# Fitting a nanobody to a fungal MATH domain

The surface this nanobody covers is a patch of loops and adjoining strands on a MATH domain-containing protein from Agaricineae. Charged, polar and hydrophobic side chains lie close together there.

Target sequence: MGFSIRNQSTVQDLEVMVSAYTKAGNDKWFLVPYDFNHGTSNWDRDGWELIAFRDPATHDRRGWYIDCKAYTVELTFYGFSQELGLVRK

Starting nanobody: QVQLVESGGGMVQPGGSLRLSCAASGFDIKYYYMSWVRRAPGKGPEWVSTITPTSSYTDYADSVKGRFTISRDNAKNTLYLQMNSLKPEDTALYYCAKPPYSPDDDGDYWGQGTQVTVSS

Predicted starting complex, target first:
């Protein structure tokens, strides 16, 4: 279970930090693929996690607190001023 | 097949400069972070620097900040490390790396490395 994270915004160098409240892990910033054909951002988690996005060039940041306990949750980032896309599988 | 080939290493005196190159094939670096990692004799790997796909952001280990500059040419599928003011402690095997999109994904690739030796 966990998150699959996708970028549908105009931010090409979009980073994500996925907290490690439910799993041993790290809290570094990782690239979110700009093009679905060149990889996916997949994260193993077992419950509520903070999912934060940033643009390292502009310092824009925004986060959501999301539960994946019973699901793989597909997240789509549309921009810092847009609602986050969320689909449970 | 994914390949990363580092070059540009050599022997240099303290205070000297070198420019490392990393030629990538089998994938397009423009979709990935690219990193330099080094391994000094008898030590584990040390992260050196990372650059975003569009070069909008770069980051450096404290030990090299201000002396080293990472850059990329996506059209040539090549990563660079300009190393100035070299010190004996910079002596190491330098690797180009393609990190994964998360710690839970496969996809780490490393080159064979290029040796940098800084001595009098």

All structures and outcomes here are computed predictions, and none comes from an experiment. Residues are numbered sequentially along each chain, without an antibody numbering scheme. Each step makes one or more swaps in the parent sequence, the best binder so far.

## The CDR2 and CDR3 loops

What comes of swapping P to Y at position 53, Y to T at position 101 and S to V at position 102?

Predicted affinity falls. Neither the starting nanobody nor this variant can be placed reliably on the target, so contacts cannot explain why.

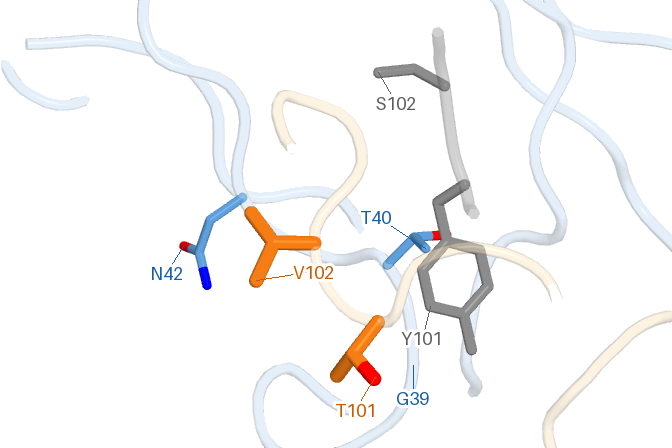
The swaps Y to T at position 101 and S to V at position 102 near target G39, T40 and N42, with the old binder laid onto the new pose, old side chains gray, new ones orange and target residues blue. Each close-up shows one of several predicted models, with close polar atoms joined by dashes; the text counts only contacts that most of the models share.

What about Y to E at position 57, Y to L at position 101 and P to L at position 103?

Predicted binding is reduced. Two aromatic rings go and CDR3 gains leucines, but the binder's placement stays uncertain.

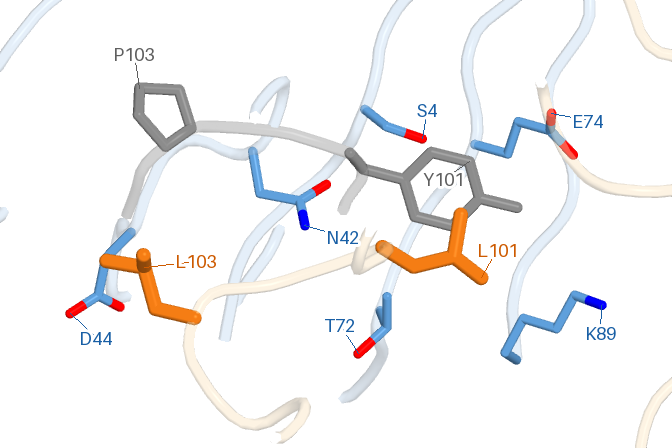
Y to L at position 101 and P to L at position 103 near target N42 and D44, with the old binder laid onto the new pose.

How does the binder fare with T to E at position 54, P to D at position 103 and D to Y at position 104?

Its predicted affinity falls. These more acidic loops yield no dependable complex to interpret.

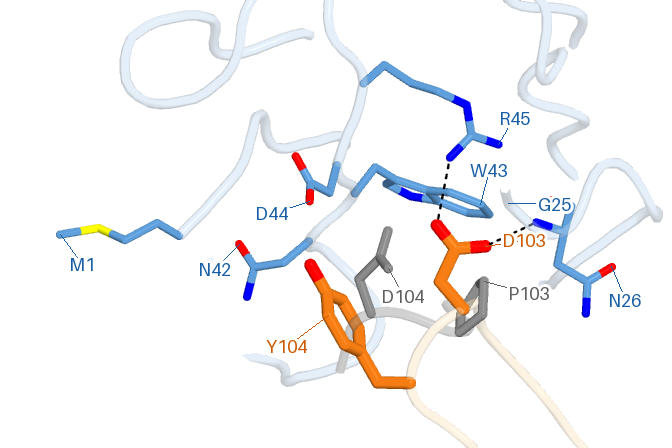
P to D at position 103 and D to Y at position 104, with target N26, W43 and R45.

What follows from S to I at position 102 and D to L at position 105?

Predicted binding is reduced. A more hydrophobic CDR3 still leaves the binding geometry unresolved.

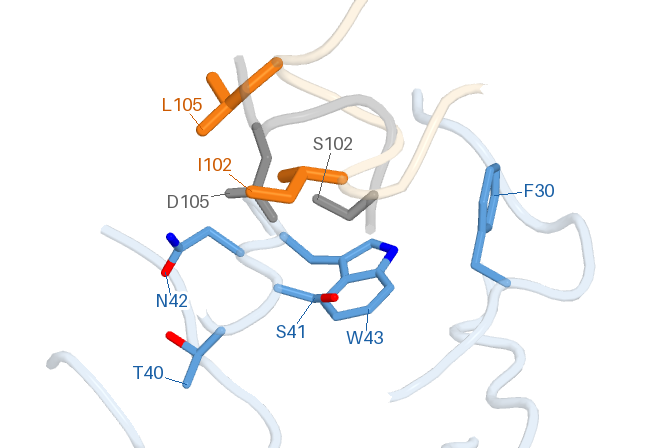
S to I at position 102 and D to L at position 105, with target F30, N42 and W43.

And from S to K at position 56, Y to G at position 101 and D to P at position 106?

Predicted affinity falls again. Charge and backbone flexibility change together, with no trustworthy structure to separate their effects.

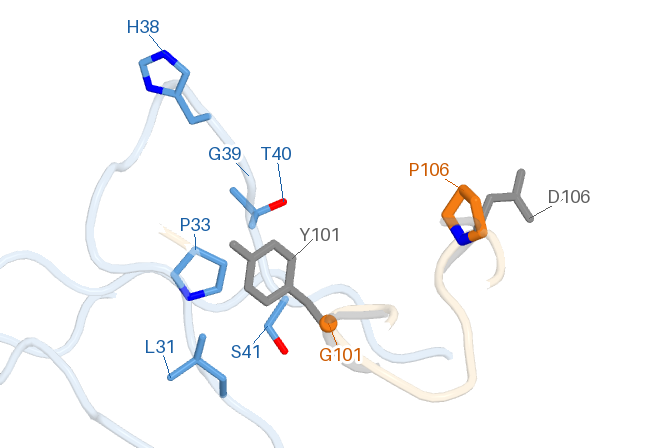
Y to G at position 101 and D to P at position 106, with target L31, P33 and H38.

What does T to S at position 54 do alone?

It reduces predicted binding. Only a methyl group is removed, and the uncertain placement hides its role. The starting nanobody remains the parent sequence.

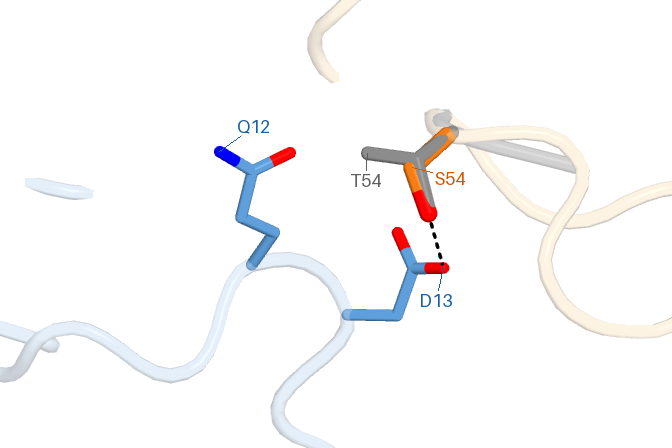
T to S at position 54, with target Q12 and D13.

## CDR1, CDR3 and the target's charged residues

What happens with Y to R at position 33 and P to E at position 103?

Predicted affinity rises, and both swaps enter the parent sequence. The binder now has a credible position on the target. Its R33, in CDR1, forms a salt bridge with target E15, though it also lies near the like charge of target R54. Its E103, in CDR3, pairs with target R45, hydrogen bonds to the backbone of target N26 and rests against target N26, F30 and W43.

Complementary charges plausibly anchor both loops, but neither swap can be credited alone. The earlier aspartate at 103 brought no such gain, perhaps because of its shorter reach or the swaps that accompanied it.

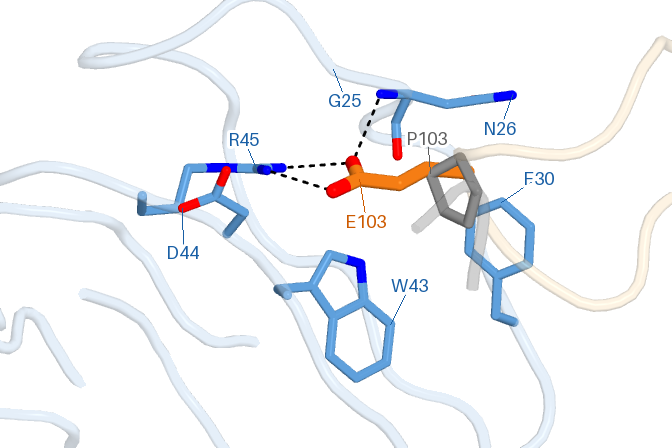
P to E at position 103, with target N26, F30, W43 and R45.

What is the effect of Y to R at position 31?

Predicted binding is essentially unchanged, and the swap is not kept. Binder Y31 hydrogen bonds to target D35 and lies against H38, whereas arginine only grazes target L31 and H38. The tyrosine's contacts seem dispensable in this parent sequence.

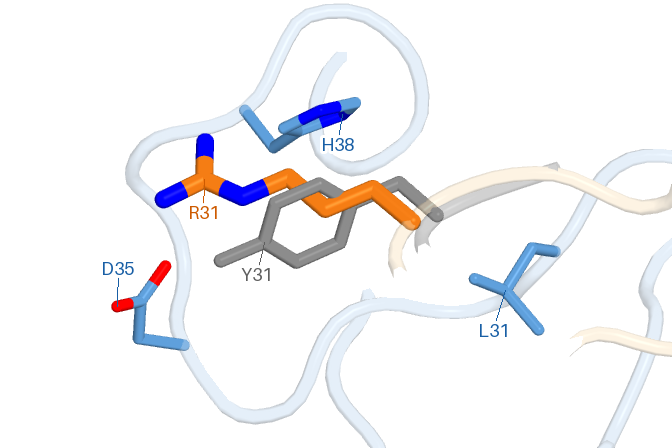
Y to R at position 31, with target L31, D35 and H38.

## CDR2 and the target loop around D13

How do T to K at position 52, S to E at position 56 and S to L at position 102 play out?

Predicted affinity falls sharply, and the binder loses its defined placement. In the parent sequence, T52 and S56 both hydrogen bond to target D13, while S102 brushes target F30. Small hydroxyl side chains suit an aspartate. Lysine may be too long here and glutamate may be repelled, though neither is tested separately.

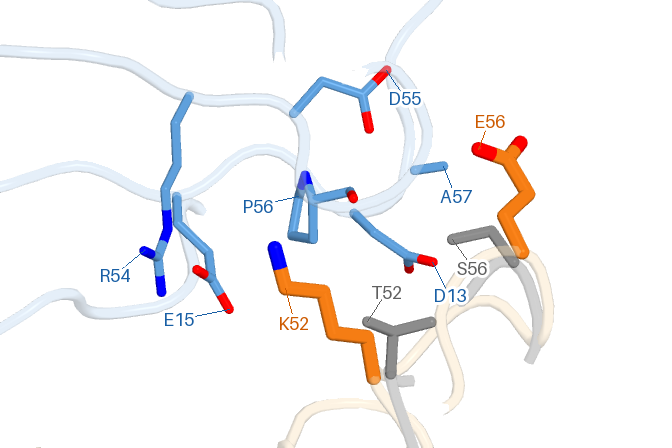
T to K at position 52 and S to E at position 56 near target D13 and P56, with the variant laid onto the earlier design's pose.

What if Y to R at position 31 comes with P to D at position 53?

Predicted binding is greatly reduced, with no reliable complex. Since the arginine alone makes little difference, suspicion falls on the aspartate. Binder P53 nestles against target D13 and L31, where an acid would face a like charge and a hydrophobic side chain.

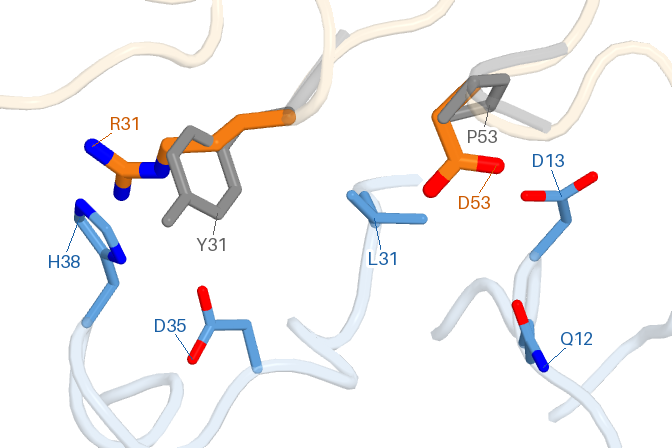
Y to R at position 31 and P to D at position 53 near target D13, L31 and H38, with the variant laid onto the earlier design's pose.

And P to L at position 53 by itself?

Predicted affinity falls steeply, and the placement becomes uncertain, so proline stays. Even a hydrophobic replacement does not stand in for it against target D13 and L31. Proline's compact shape or its constraint on the CDR2 backbone probably matters.

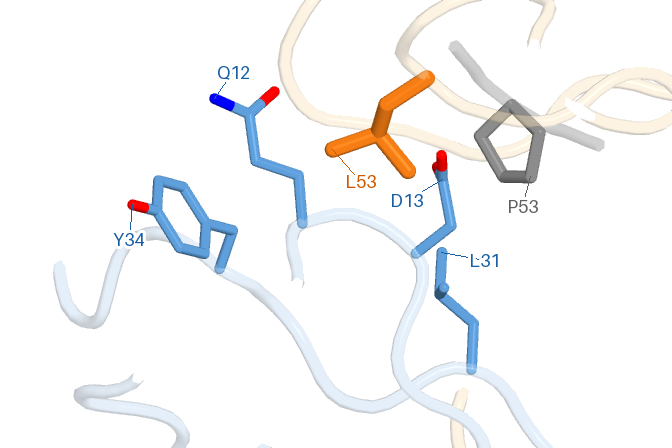
P to L at position 53, with target Q12, D13 and L31.

## The target's F30 to P33 stretch and its surroundings

What does P to A at position 100 bring?

Predicted binding is improved, and alanine joins the parent sequence. Both residues only skim target F30, so the contact changes lie elsewhere. Binder Y101 now meets target L31 and P33, and binder Y32 hydrogen bonds to the backbone of target H38. Binder R33 is no longer close to target R54, while CDR2 gives up some packing with target P56 and H59. Removing proline may let CDR3 settle more comfortably.

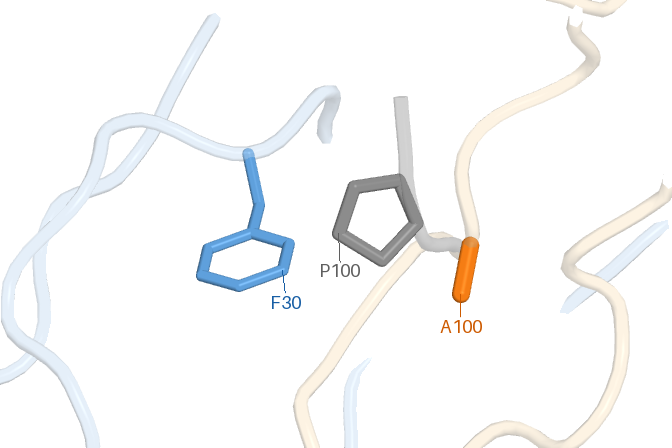
P to A at position 100, with target F30.

Where do Y to N at position 31, Y to D at position 101 and S to V at position 102 lead?

They lead to a large fall in predicted affinity and an unresolved complex. Binder Y31 had touched target D35 and H38, and binder Y101 had covered target L31, P33 and G39. Binder S102 had hydrogen bonded to the backbone of target N42 and contacted target W43. Putting a charge on the nonpolar patch under position 101 is a plausible cause, but all three swaps could contribute.

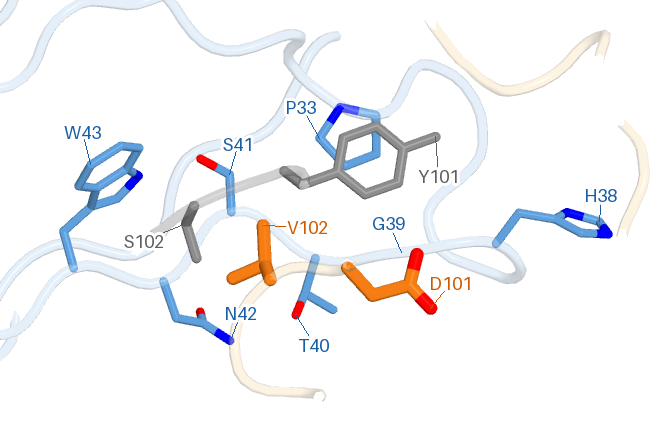
Y to D at position 101 and S to V at position 102 near target P33, N42 and W43, with the variant laid onto the earlier design's pose.

What results from Y to F at position 32, R to G at position 33 and Y to F at position 101?

Predicted binding holds about level, and the parent sequence stays. Binder F32 trades the hydrogen bond to target H38 for contact with target P33. Glycine at 33 loses the salt bridge to target E15 and a hydrogen bond to the backbone of target W29. Meanwhile, binder F101 reaches target I5, L31, V32, P33, S41 and W43. This broader packing, with new backbone hydrogen bonds elsewhere, may offset the losses.

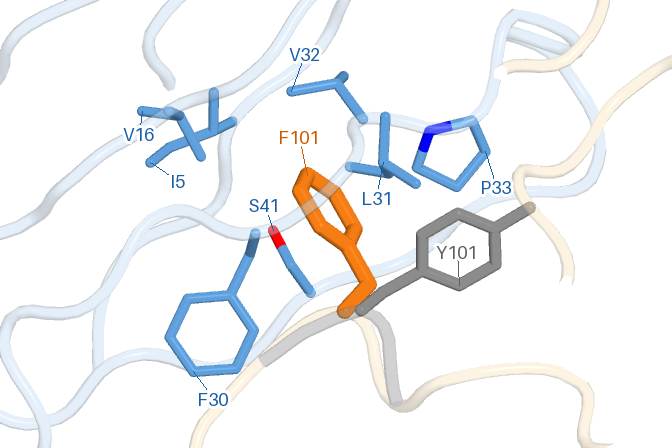
Y to F at position 101, with target I5, L31, V32 and P33.

How about T to N at position 54, Y to V at position 57 and S to I at position 102?

Predicted binding is strongly reduced, and no clear placement survives. Binder T54 had fitted against target Q12 and D13, hydrogen bonding to D13 through both side chain and backbone. Binder Y57 had leaned on target P56. Isoleucine at 102 also lacks serine's hydroxyl for bonding to target N42. Any of these changes could be responsible.

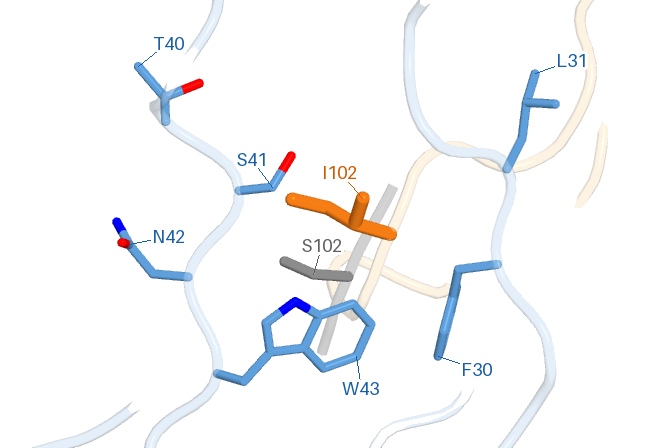
S to I at position 102, with target F30, N42 and W43.

What happens when Y to R at position 31 is paired with Y to F at position 57?

Predicted affinity falls a long way, leaving the complex uncertain. Binder Y31 had contacted target D35 and H38, and binder Y57 target P56. The arginine's earlier neutrality hints that the hydroxyl at 57 matters, but that step had a different parent sequence. The contacts do not explain so large a loss.

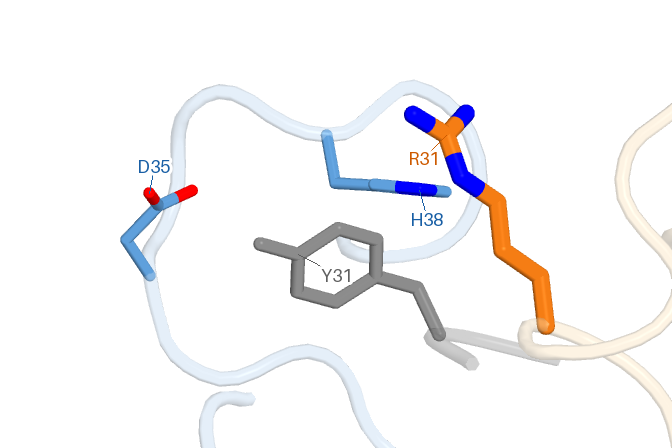
Y to R at position 31, with target D35 and H38.

## The flanks of CDR3

What comes of S to G at position 55, P to E at position 99 and G to Y at position 107?

Predicted affinity rises, and all three are carried forward. Position 55 only brushes target D13 before and after, and neither 99 nor 107 makes a lasting target contact. Elsewhere, binder D106 gains a salt bridge with target K28, while binder S102 loses contact with target W43. The benefit seems indirect, perhaps through loop shape, and cannot be assigned to one swap.

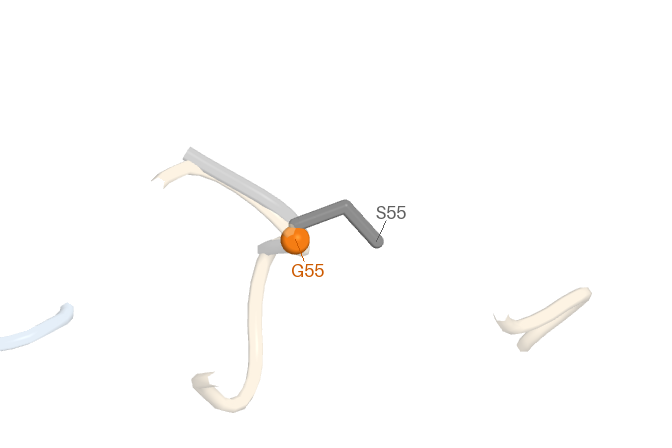
S to G at position 55, with no target residue close enough to draw.

What do D to N at position 104 and D to E at position 106 do?

They leave predicted binding roughly unchanged and are not adopted in this step. Position 104 has no stable target partner either way, and binder E106 loses the salt bridge that aspartate made with target K28. That bridge appears to add little by itself.

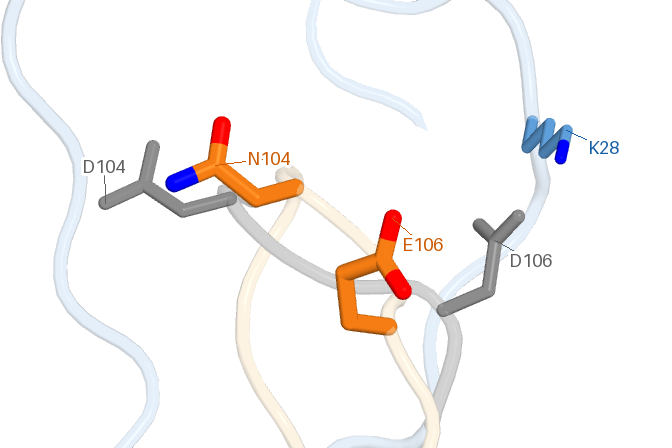
D to N at position 104 and D to E at position 106, with target K28.

What if A to G at position 100 and D to G at position 108 accompany D to N at position 104 and D to E at position 106?

Predicted binding is improved, and all four are kept. Binder E106 now forms the salt bridge with target K28 and lies against K28 and F30. Binder Y101 extends its contacts to target V32, T40 and S41. Binder G100 and N104 lightly touch target F30 and N42, respectively, while position 108 still has no steady contact.

Only the two glycines distinguish this step from the previous one. One or both may give CDR3 the freedom to fit more closely.

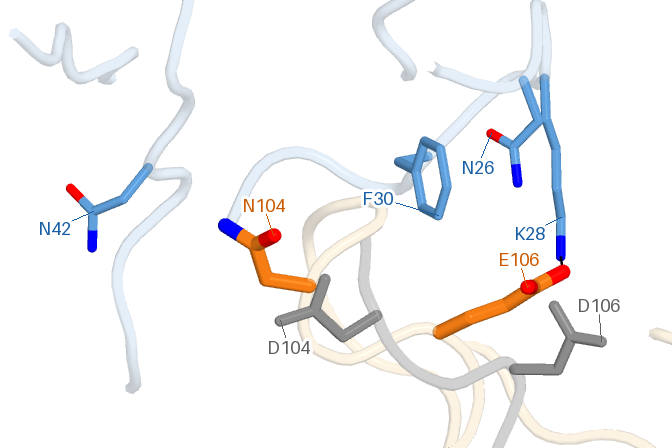
D to N at position 104 and D to E at position 106, with target N26, K28, F30 and N42.

## The whole interface

That step gives the best design overall. Its predicted binding is greatly improved over the start, although confidence in the modelled interface is only moderate. It differs from the starting nanobody by carrying R33, G55, E99, G100, E103, N104, E106, Y107 and G108.

Final nanobody: QVQLVESGGGMVQPGGSLRLSCAASGFDIKYYRMSWVRRAPGKGPEWVSTITPTGSYTDYADSVKGRFTISRDNAKNTLYLQMNSLKPEDTALYYCAKEGYSENDEYGYWGQGTQVTVSS

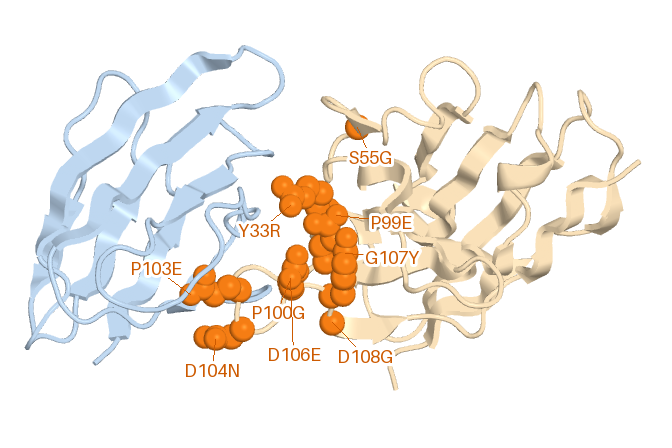
The whole final complex, with the target pale blue, the binder pale orange and side chains that differ from the start as orange spheres.

What does this target want from a binder?

The predictions favor complementary charges around an aromatic contact. Glutamate at binder position 103 pairs with target R45, and arginine at 33 pairs with target E15, though other changes can apparently compensate for losing that arginine. An acid at 106 can add a less essential link to target K28. Position 101 favors an aromatic ring against target L31, V32 and P33, with serine at 102 bonding to the backbone of target N42.

In CDR2, the predictions favor the small hydroxyl side chains of T52, T54 and S56 around target D13, along with proline at 53 and tyrosine at 57. In CDR3, they favor a small residue over proline at 100. They argue against replacing binder P53 and, less certainly because those swaps came in groups, against long charged side chains beside target D13, an acid at 101 or a bulkier hydrophobic residue at 102.